Side-chain replacements in a minibinder for a Eubacteriales phosphoesterase

The target was a phosphoesterase from Eubacteriales, or possibly one domain of it.

Target sequence: MIGLISDTHGLLREEVVYNLSNCNLIIHTGDIGKIEVIEGLEKIAKVEFIRGNCDKDKSIAKDEKIIDIYNIRIYLVHDISKVNIDLKEENIDIVVYGHSHKSNIYEDKGILYINPGSVGPRRFNLPISMAKLKRLDNERCYDSLELIDKNIYRYKYYEVEFISIVI

Starting minibinder sequence: QPPRRQPGVTEADAETFVHWLQEVREQARRMDPAKAMARAQVLRNLRDLIRWARQLFGDDAAHFRDGLEEIRRRALQ

A model of the two together, with the target as the first chain:
Amino acid sequence: MIGLISDTHGLLREEVVYNLSNCNLIIHTGDIGKIEVIEGLEKIAKVEFIRGNCDKDKSIAKDEKIIDIYNIRIYLVHDISKVNIDLKEENIDIVVYGHSHKSNIYEDKGILYINPGSVGPRRFNLPISMAKLKRLDNERCYDSLELIDKNIYRYKYYEVEFISIVI
Amino acid sequence: QPPRRQPGVTEADAETFVHWLQEVREQARRMDPAKAMARAQVLRNLRDLIRWARQLFGDDAAHFRDGLEEIRRRALQ
Repeated sequence: MIGLISDTHGLLREEVVYNLSNCNLIIHTGDIGKIEVIEGLEKIAKVEFIRGNCDKDKSIAKDEKIIDIYNIRIYLVHDISKVNIDLKEENIDIVVYGHSHKSNIYEDKGILYINPGSVGPRRFNLPISMAKLKRLDNERCYDSLELIDKNIYRYKYYEVEFISIVI
Repeated sequence: QPPRRQPGVTEADAETFVHWLQEVREQARRMDPAKAMARAQVLRNLRDLIRWARQLFGDDAAHFRDGLEEIRRRALQ
């Protein structure tokens, strides 16, 4: 189970920690705000993280990253408009991003794009949102992105659950 | 001149809208226009953008008209 969060802006909510408790990897796609957020998340699981536009200290993390886990090649970028690599040539399966604070998921040319939303301070009336990603073993292959339940999506061998934090 | 915000709308709220607009524009740019589901997702997000612009900026939502129409044109090609 992989936890997907973004845009904490220095706030690590106890409800987020609770929902990440069954994850063995946490991905944070930037606008961390304070290093204490990363330190808190590392008490739960390994954290892969990148900088966002609000994280001014370039020494804390890279602006983008490619990770390989569960035979999934995942590209991390904070702002989806700033992708400068050829995602297909790099064999990217999933792009995880942030920046807009609004949860989103879509498929294009075999690549799954996921914005988990923001678990930081509320913006307008947007929900406080995170996601979880897992690989489906011995399951049906989904040739198109499908909504299985209210907040659960499937594509290929991936399942993505969006979680709204009620506060 | 930036668009005027409705009462209770913060600068951070307005910035978040602009970032969402840019995200949907990028989604529309990547979209395969031959795929009906991809068009439907972009058009649904565009409908949300139009509603959100009006809630945040009222009559000044017209400031974003060209950007919103560009998304619509790409989705309907």

All structures and binding outcomes described here were predicted by computer, and none was measured.

The first candidate, Gln27Trp/Leu56Phe, had a far lower predicted affinity than the starting design. Gln27, on the binder's first helix, had hydrogen-bonded to target Asn104 and rested against Tyr106, while Leu56, on the second helix, had touched target Phe124. With both replacements, the binder could not be placed reliably. A lost hydrogen bond or crowding by the larger rings could have been responsible, but neither replacement was tested alone.

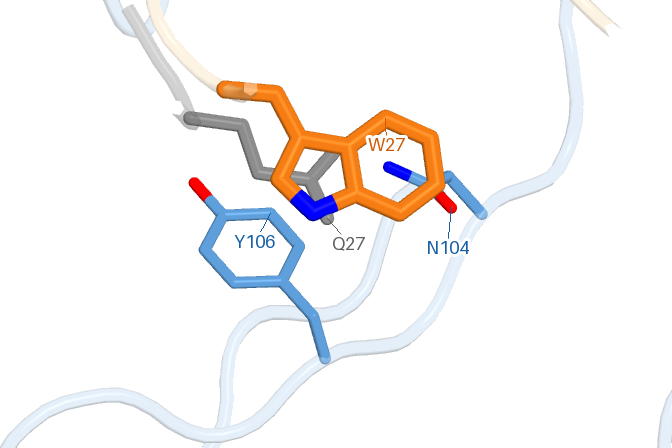
Gln27Trp near target Asn104 and Tyr106, with the old side chain in gray, the new one in orange and target residues in blue. Here and below, any dashes link polar atoms that lie close in one sampled model; the text follows the consensus of the predictions, so the two can differ.

Glu23Gln, on the first helix, was predicted to be strongly deleterious. The glutamate had lain against target Ile80 and Tyr97 and formed hydrogen bonds with Tyr97, Ser100, Asn104 and Asn115. Glutamine has nearly the same shape, yet it gave no dependable complex. It removes the charge and turns an accepting oxygen into a donating amide group, which suggested that this polar cluster needed a carboxylate.

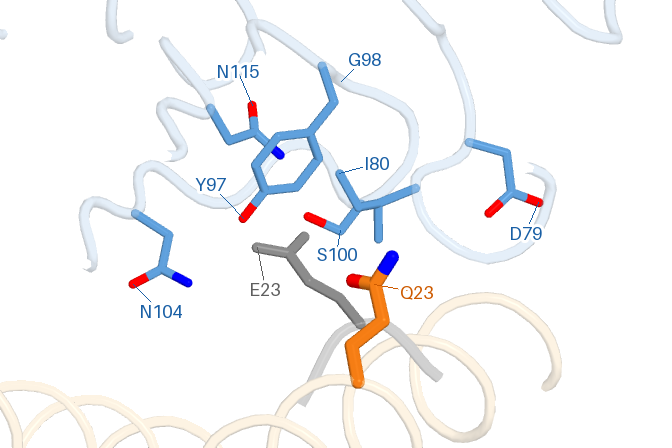
Glu23Gln among target residues including Ile80, Tyr97, Ser100, Asn104 and Asn115.

At the same position, Glu23Lys was heavily disfavored by the calculation. The binder again lacked a well-defined position on the target. Lysine is longer and positively charged, and its tip cannot accept hydrogen bonds, so it was probably unable to take over the glutamate's network.

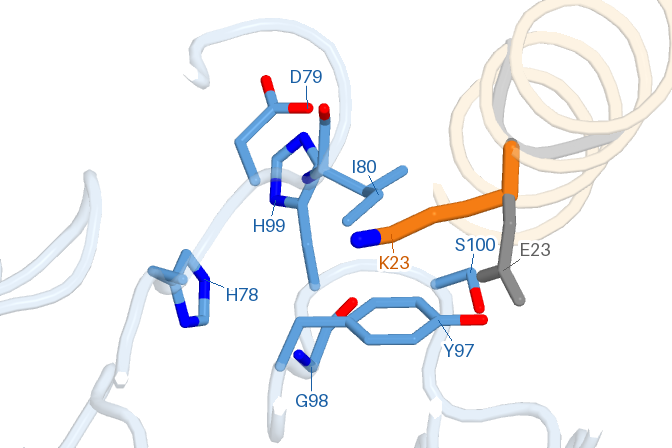
Glu23Lys, laid onto the earlier design's pose, near target Asp79, Ile80, Tyr97 and Ser100.

The pair Glu26Ala/Asp48Tyr was expected to hurt badly. Glu26, on the first helix, had leaned on target Ile80, whereas Asp48, on the second, had no consistent partner. The candidate yielded no trustworthy arrangement to inspect. Alanine may have been too short to cover Ile80, or tyrosine may have fitted poorly near target Lys102, and the two effects could not be separated.

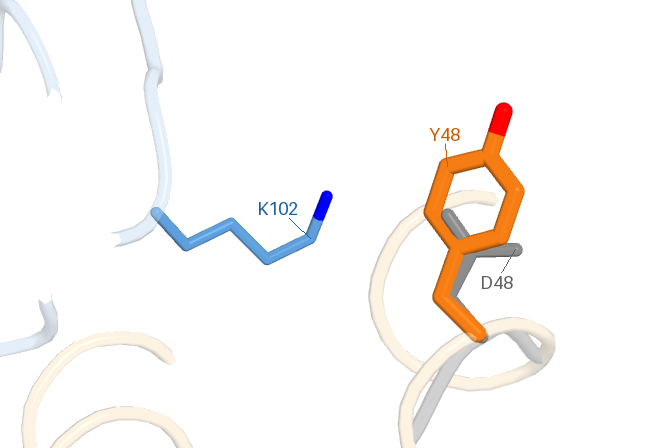
Asp48Tyr, laid onto the earlier design's pose, beside target Lys102.

With Asp13Lys, the modelled interface deteriorated severely. Early in the first helix, Asp13 had sat against target Phe124 and hydrogen-bonded to its backbone. With lysine there, the binding mode became uncertain. The charge reversal plausibly did two kinds of harm, removing a hydrogen bond acceptor and bringing a positive charge close to target Arg123.

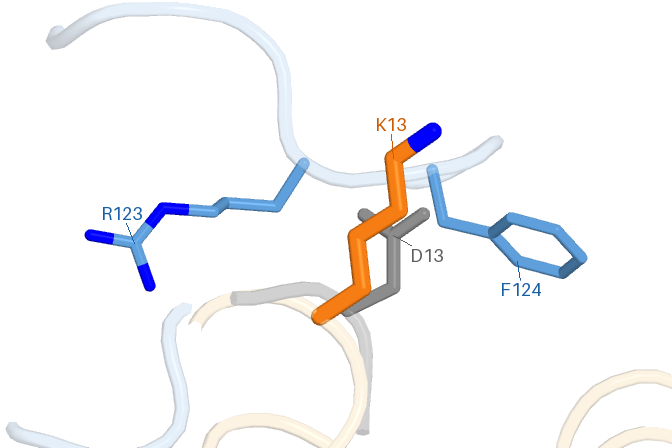
Asp13Lys with target Arg123 and Phe124.

One helical turn along, Thr16Asp lowered the predicted affinity. Threonine had touched target Arg123 and hydrogen-bonded to it, while aspartate made a salt bridge with that arginine and contacted target His101. Binder His19 also gained a hydrogen bond to target His99, and binder Asp48 a salt bridge to target Lys102. However, binder Ala12 lost contact with Arg123, and binder Arg30 with target Tyr113. Those losses, or the cost of stripping water from a carboxylate, may have outweighed the attractive new charge pairs.

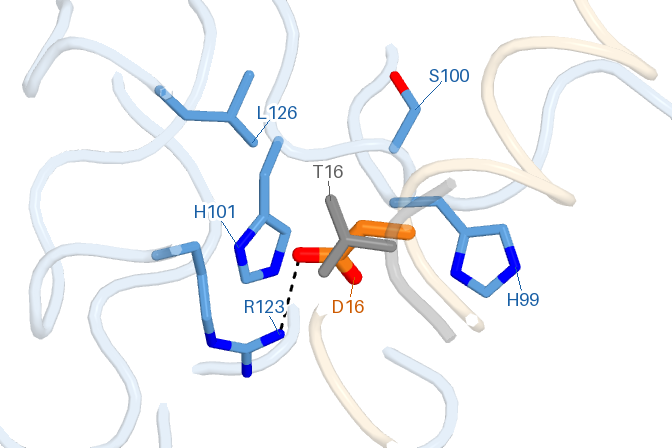
Thr16Asp near target His99, Ser100, His101, Arg123 and Leu126.

Ala12Pro was predicted to be highly deleterious. The alanine had nestled against target Arg123, and the proline version could not be positioned with any certainty. Proline lacks a backbone amide hydrogen and restricts the chain's geometry, so it may have distorted the part of the first helix that met this target loop.

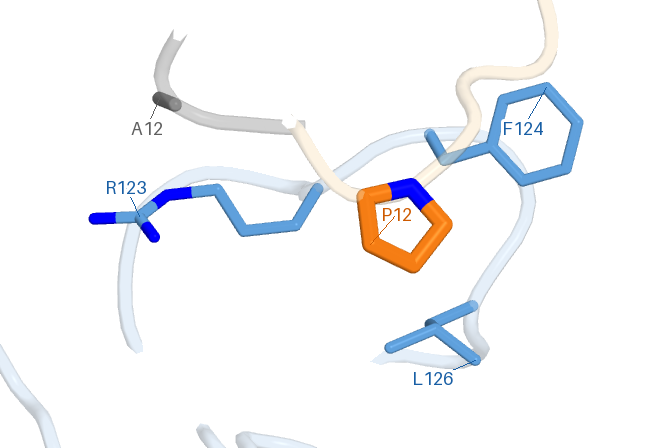
Ala12Pro, laid onto the earlier design's pose, with target Arg123, Phe124 and Leu126.

Next came Glu26Asn, which the calculation strongly disfavored. No convincing complex emerged, so the starting sequence remained the working design. Glutamate's contact had been with the hydrophobic Ile80 of the target, and the shorter asparagine probably offered too little nonpolar surface to maintain it.

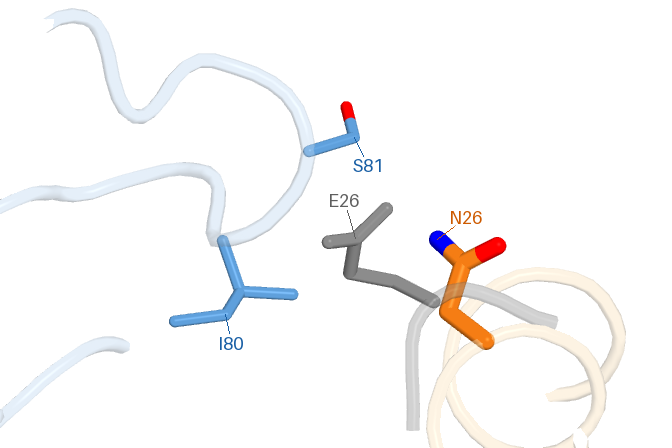
Glu26Asn beside target Ile80 and Ser81.

Glu26Ile was predicted to be beneficial. Isoleucine kept the contact with target Ile80 and added one with Ser81, while nearby binder Arg30 gained a hydrogen bond to target Tyr106 and contact with Asp108. Binder His19 also hydrogen-bonded to target His99. A substantial nonpolar surface seemed to suit position 26, a reading consistent with both the asparagine and the alanine-containing candidates. This sequence became the working design.

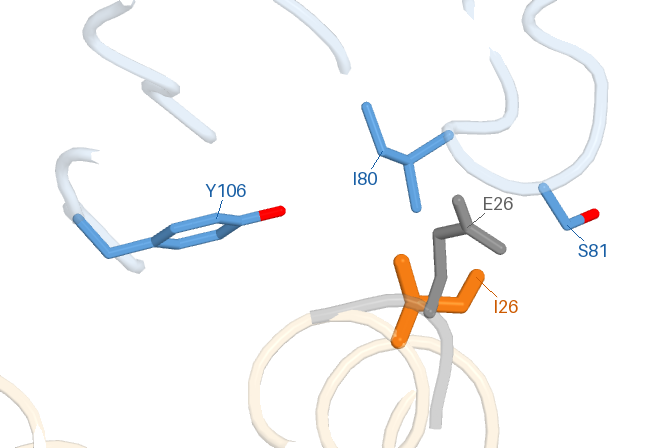
Glu26Ile with target Ile80, Ser81 and Tyr106.

In the loop between the binder's first two helices, Lys35Asn was predicted to be neutral and was not kept. Lysine had formed a salt bridge with target Glu107, and asparagine found no lasting partner. Salt bridges open to water often contribute little, which might explain why this one was dispensable.

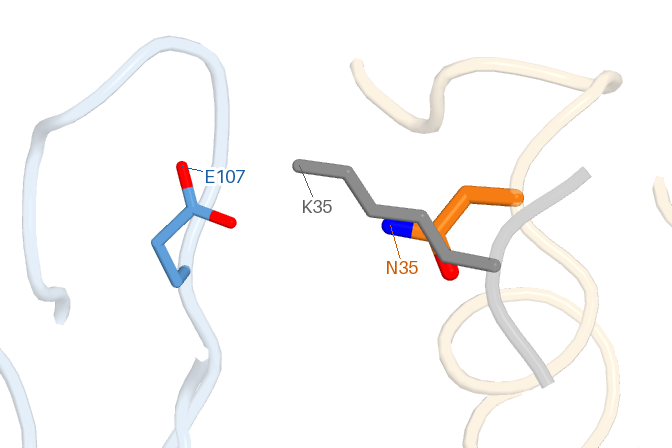
Lys35Asn and target Glu107.

The combination Lys35His/Gln41Trp was expected to hurt, and the working design stayed as it was. Histidine likewise gave up the bridge to target Glu107. On the second helix, Gln41 had been hydrogen-bonding to the backbone of target Ile105, whereas tryptophan lay against target Asn104 and bonded to it instead. The first helix gained some packing with target Phe124 and Ser100, but binder His19, Arg30 and Trp52 lost their respective interactions with target His99 (a hydrogen bond), Asp108 and Leu126. Since losing the salt bridge had been tolerated before, the bulky tryptophan was the likelier cause, although histidine could not be cleared.

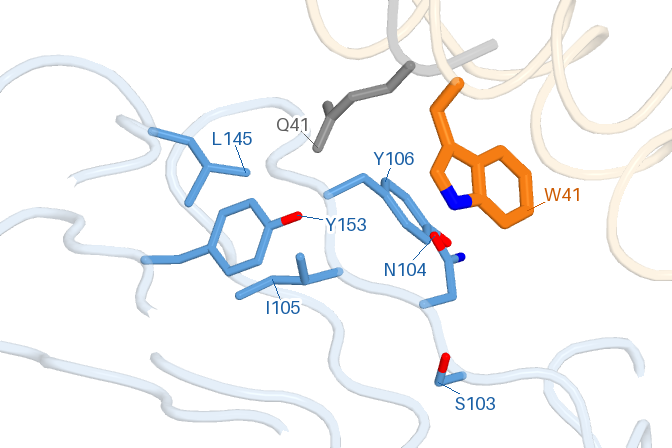
Gln41Trp among target residues including Asn104, Ile105, Tyr106, Leu145 and Tyr153.

Thr16Gln left the predicted affinity about the same. Glutamine preserved a hydrogen bond to target Arg123, added one to the backbone of His99, and lay against Ser100 and His101. Ordering a longer, more flexible side chain may have offset the extra contacts. Alongside the aspartate result, this suggested that position 16 preferred an uncharged polar group. Threonine was retained.

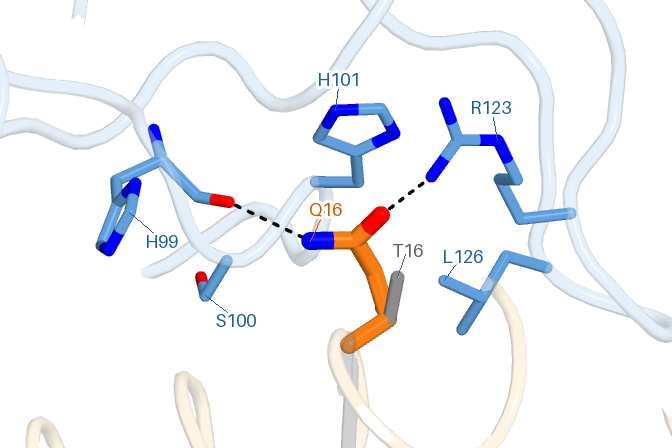
Thr16Gln near target His99, Ser100, His101, Arg123 and Leu126.

With Trp20Val, in the middle of the first helix, the modelled interface improved greatly. Tryptophan had touched target Ser100, Lys102 and Asn104, while valine reached only Ser100 and Lys102. Elsewhere, binder Thr16 and Phe17 came into contact with target Phe124 as binder Gln55 left it, and binder Asn45 gained a hydrogen bond to Lys102. The large indole ring may have been propping the surfaces apart, so that a compact side chain let its neighbors settle. Val20 joined Ile26 in the working design.

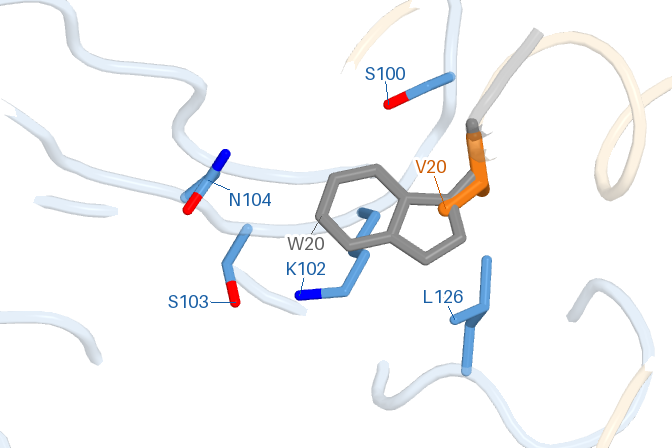
Trp20Val with target Ser100, Lys102, Ser103, Asn104 and Leu126.

Arg30Ala/Gln41Ser was neither favored nor disfavored by the calculation, and it was set aside. Late in the first helix, alanine still touched target Asp108 but lacked arginine's hydrogen bond to Tyr106 and its contact with Tyr113. Serine lost glutamine's bond to the backbone of target Ile105 and only grazed that residue and Asn104. The lost interactions apparently mattered little, unless one replacement compensated for the other.

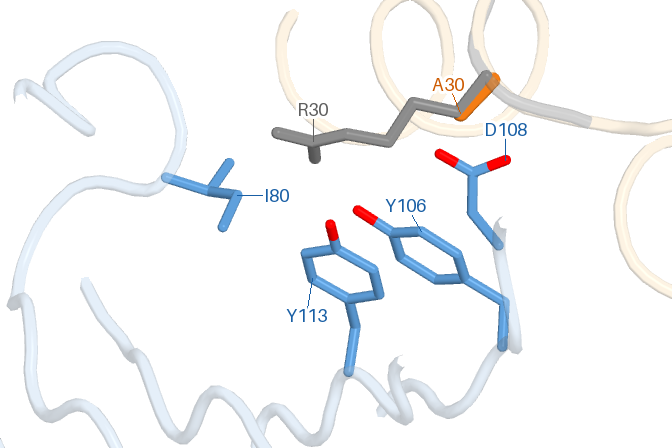
Arg30Ala near target Ile80, Tyr106, Asp108 and Tyr113.

Two replacements on the second helix, Gln41Leu/Trp52Asp, gave a higher predicted affinity. Leucine traded the backbone hydrogen bond at target Ile105 for contact with Tyr106, a natural partner for a nonpolar side chain. Trp52 had spread across target Lys102, Phe124 and Leu126, whereas aspartate stayed against Phe124 and hydrogen-bonded to Asn125. Binder Met37 now reached target Leu145, and binder Arg44 bonded to target Tyr153. Binder Asn45 switched from bonding with Lys102 to resting against it, and binder Gln22 lost a hydrogen bond to target Ser81. The second helix may have found a better seat, though neither replacement could be credited alone. Both were carried forward.

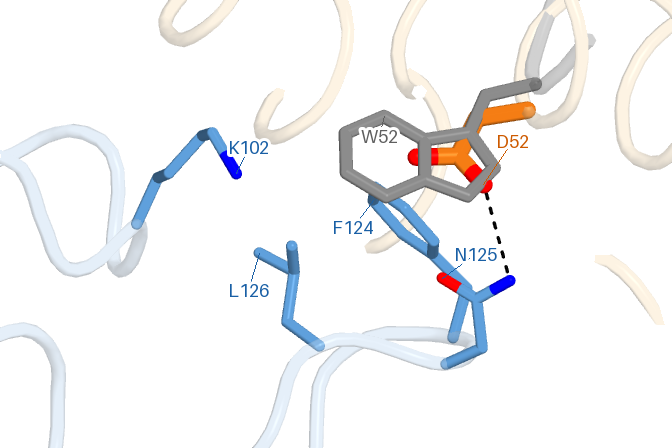
Trp52Asp with target Lys102, Phe124, Asn125 and Leu126.

Glu23Lys, now made in this working design, was expected to hurt severely. Glutamate had still been hydrogen-bonded to target Tyr97, Ser100, Asn104 and Asn115, and lysine once more left the binder without a reliable placement. The gains elsewhere had apparently not made this site tolerant of a charge reversal.

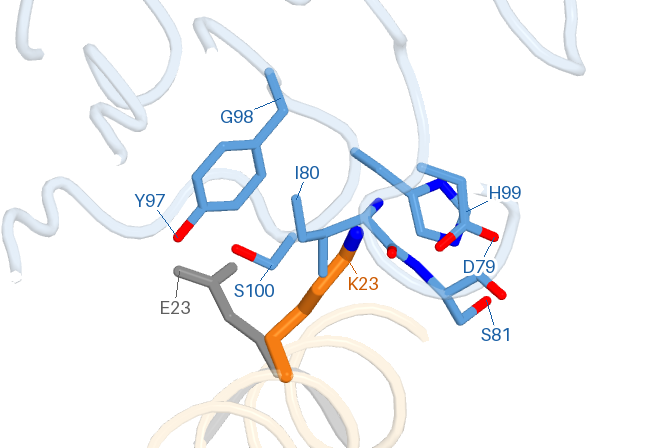
Glu23Lys, laid onto the earlier design's pose, near target Ile80, Ser81, Tyr97, His99 and Ser100.

The best design overall carried Trp20Val/Glu26Ile/Gln41Leu/Trp52Asp, and its predicted affinity was far higher than that of the start. Its interface was modelled with confidence.

Final sequence: QPPRRQPGVTEADAETFVHVLQEVRIQARRMDPAKAMARALVLRNLRDLIRDARQLFGDDAAHFRDGLEEIRRRALQ

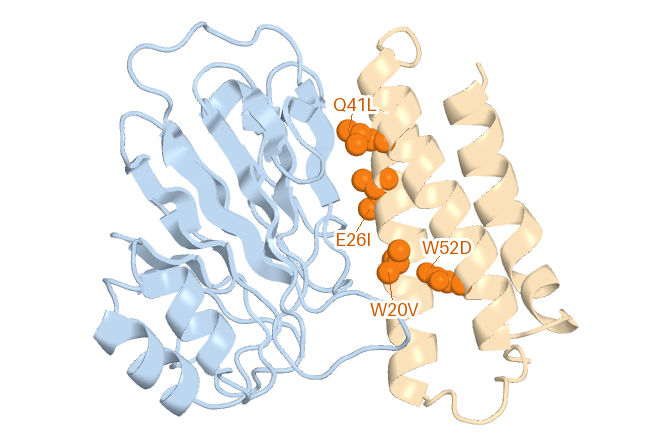
The whole final complex, with the target in pale blue, the binder in pale orange and the side chains that differ from the start as orange spheres.

For this target, the predictions favored a binder anchored by Glu23, with its carboxylate among target Tyr97, Ser100, Asn104 and Asn115. On either side they favored modest hydrophobic residues: valine at binder position 20 against target Ser100 and Lys102, and isoleucine at 26 against target Ile80 and Ser81. Facing the target's Arg123 and Phe124 loop, they preferred alanine at 12, aspartate at 13 and an uncharged polar residue, threonine or glutamine, at 16. On the second helix, Leu41 against target Tyr106 and Asp52 beside target Asn125 were favored as a pair.

The binder's Lys35 appeared replaceable, as did Arg30 in the one combination tried. The calculations argued against glutamine or lysine at 23, proline at 12, lysine at 13, aspartate at 16, tryptophan at 20 and asparagine at 26. Every candidate that introduced a large aromatic ring, at 27, 41, 48 or 56, was also disfavored, although always alongside another replacement. Overall, the predictions favored side chains matched to their site in size and polarity, even when a larger one touched more of the target.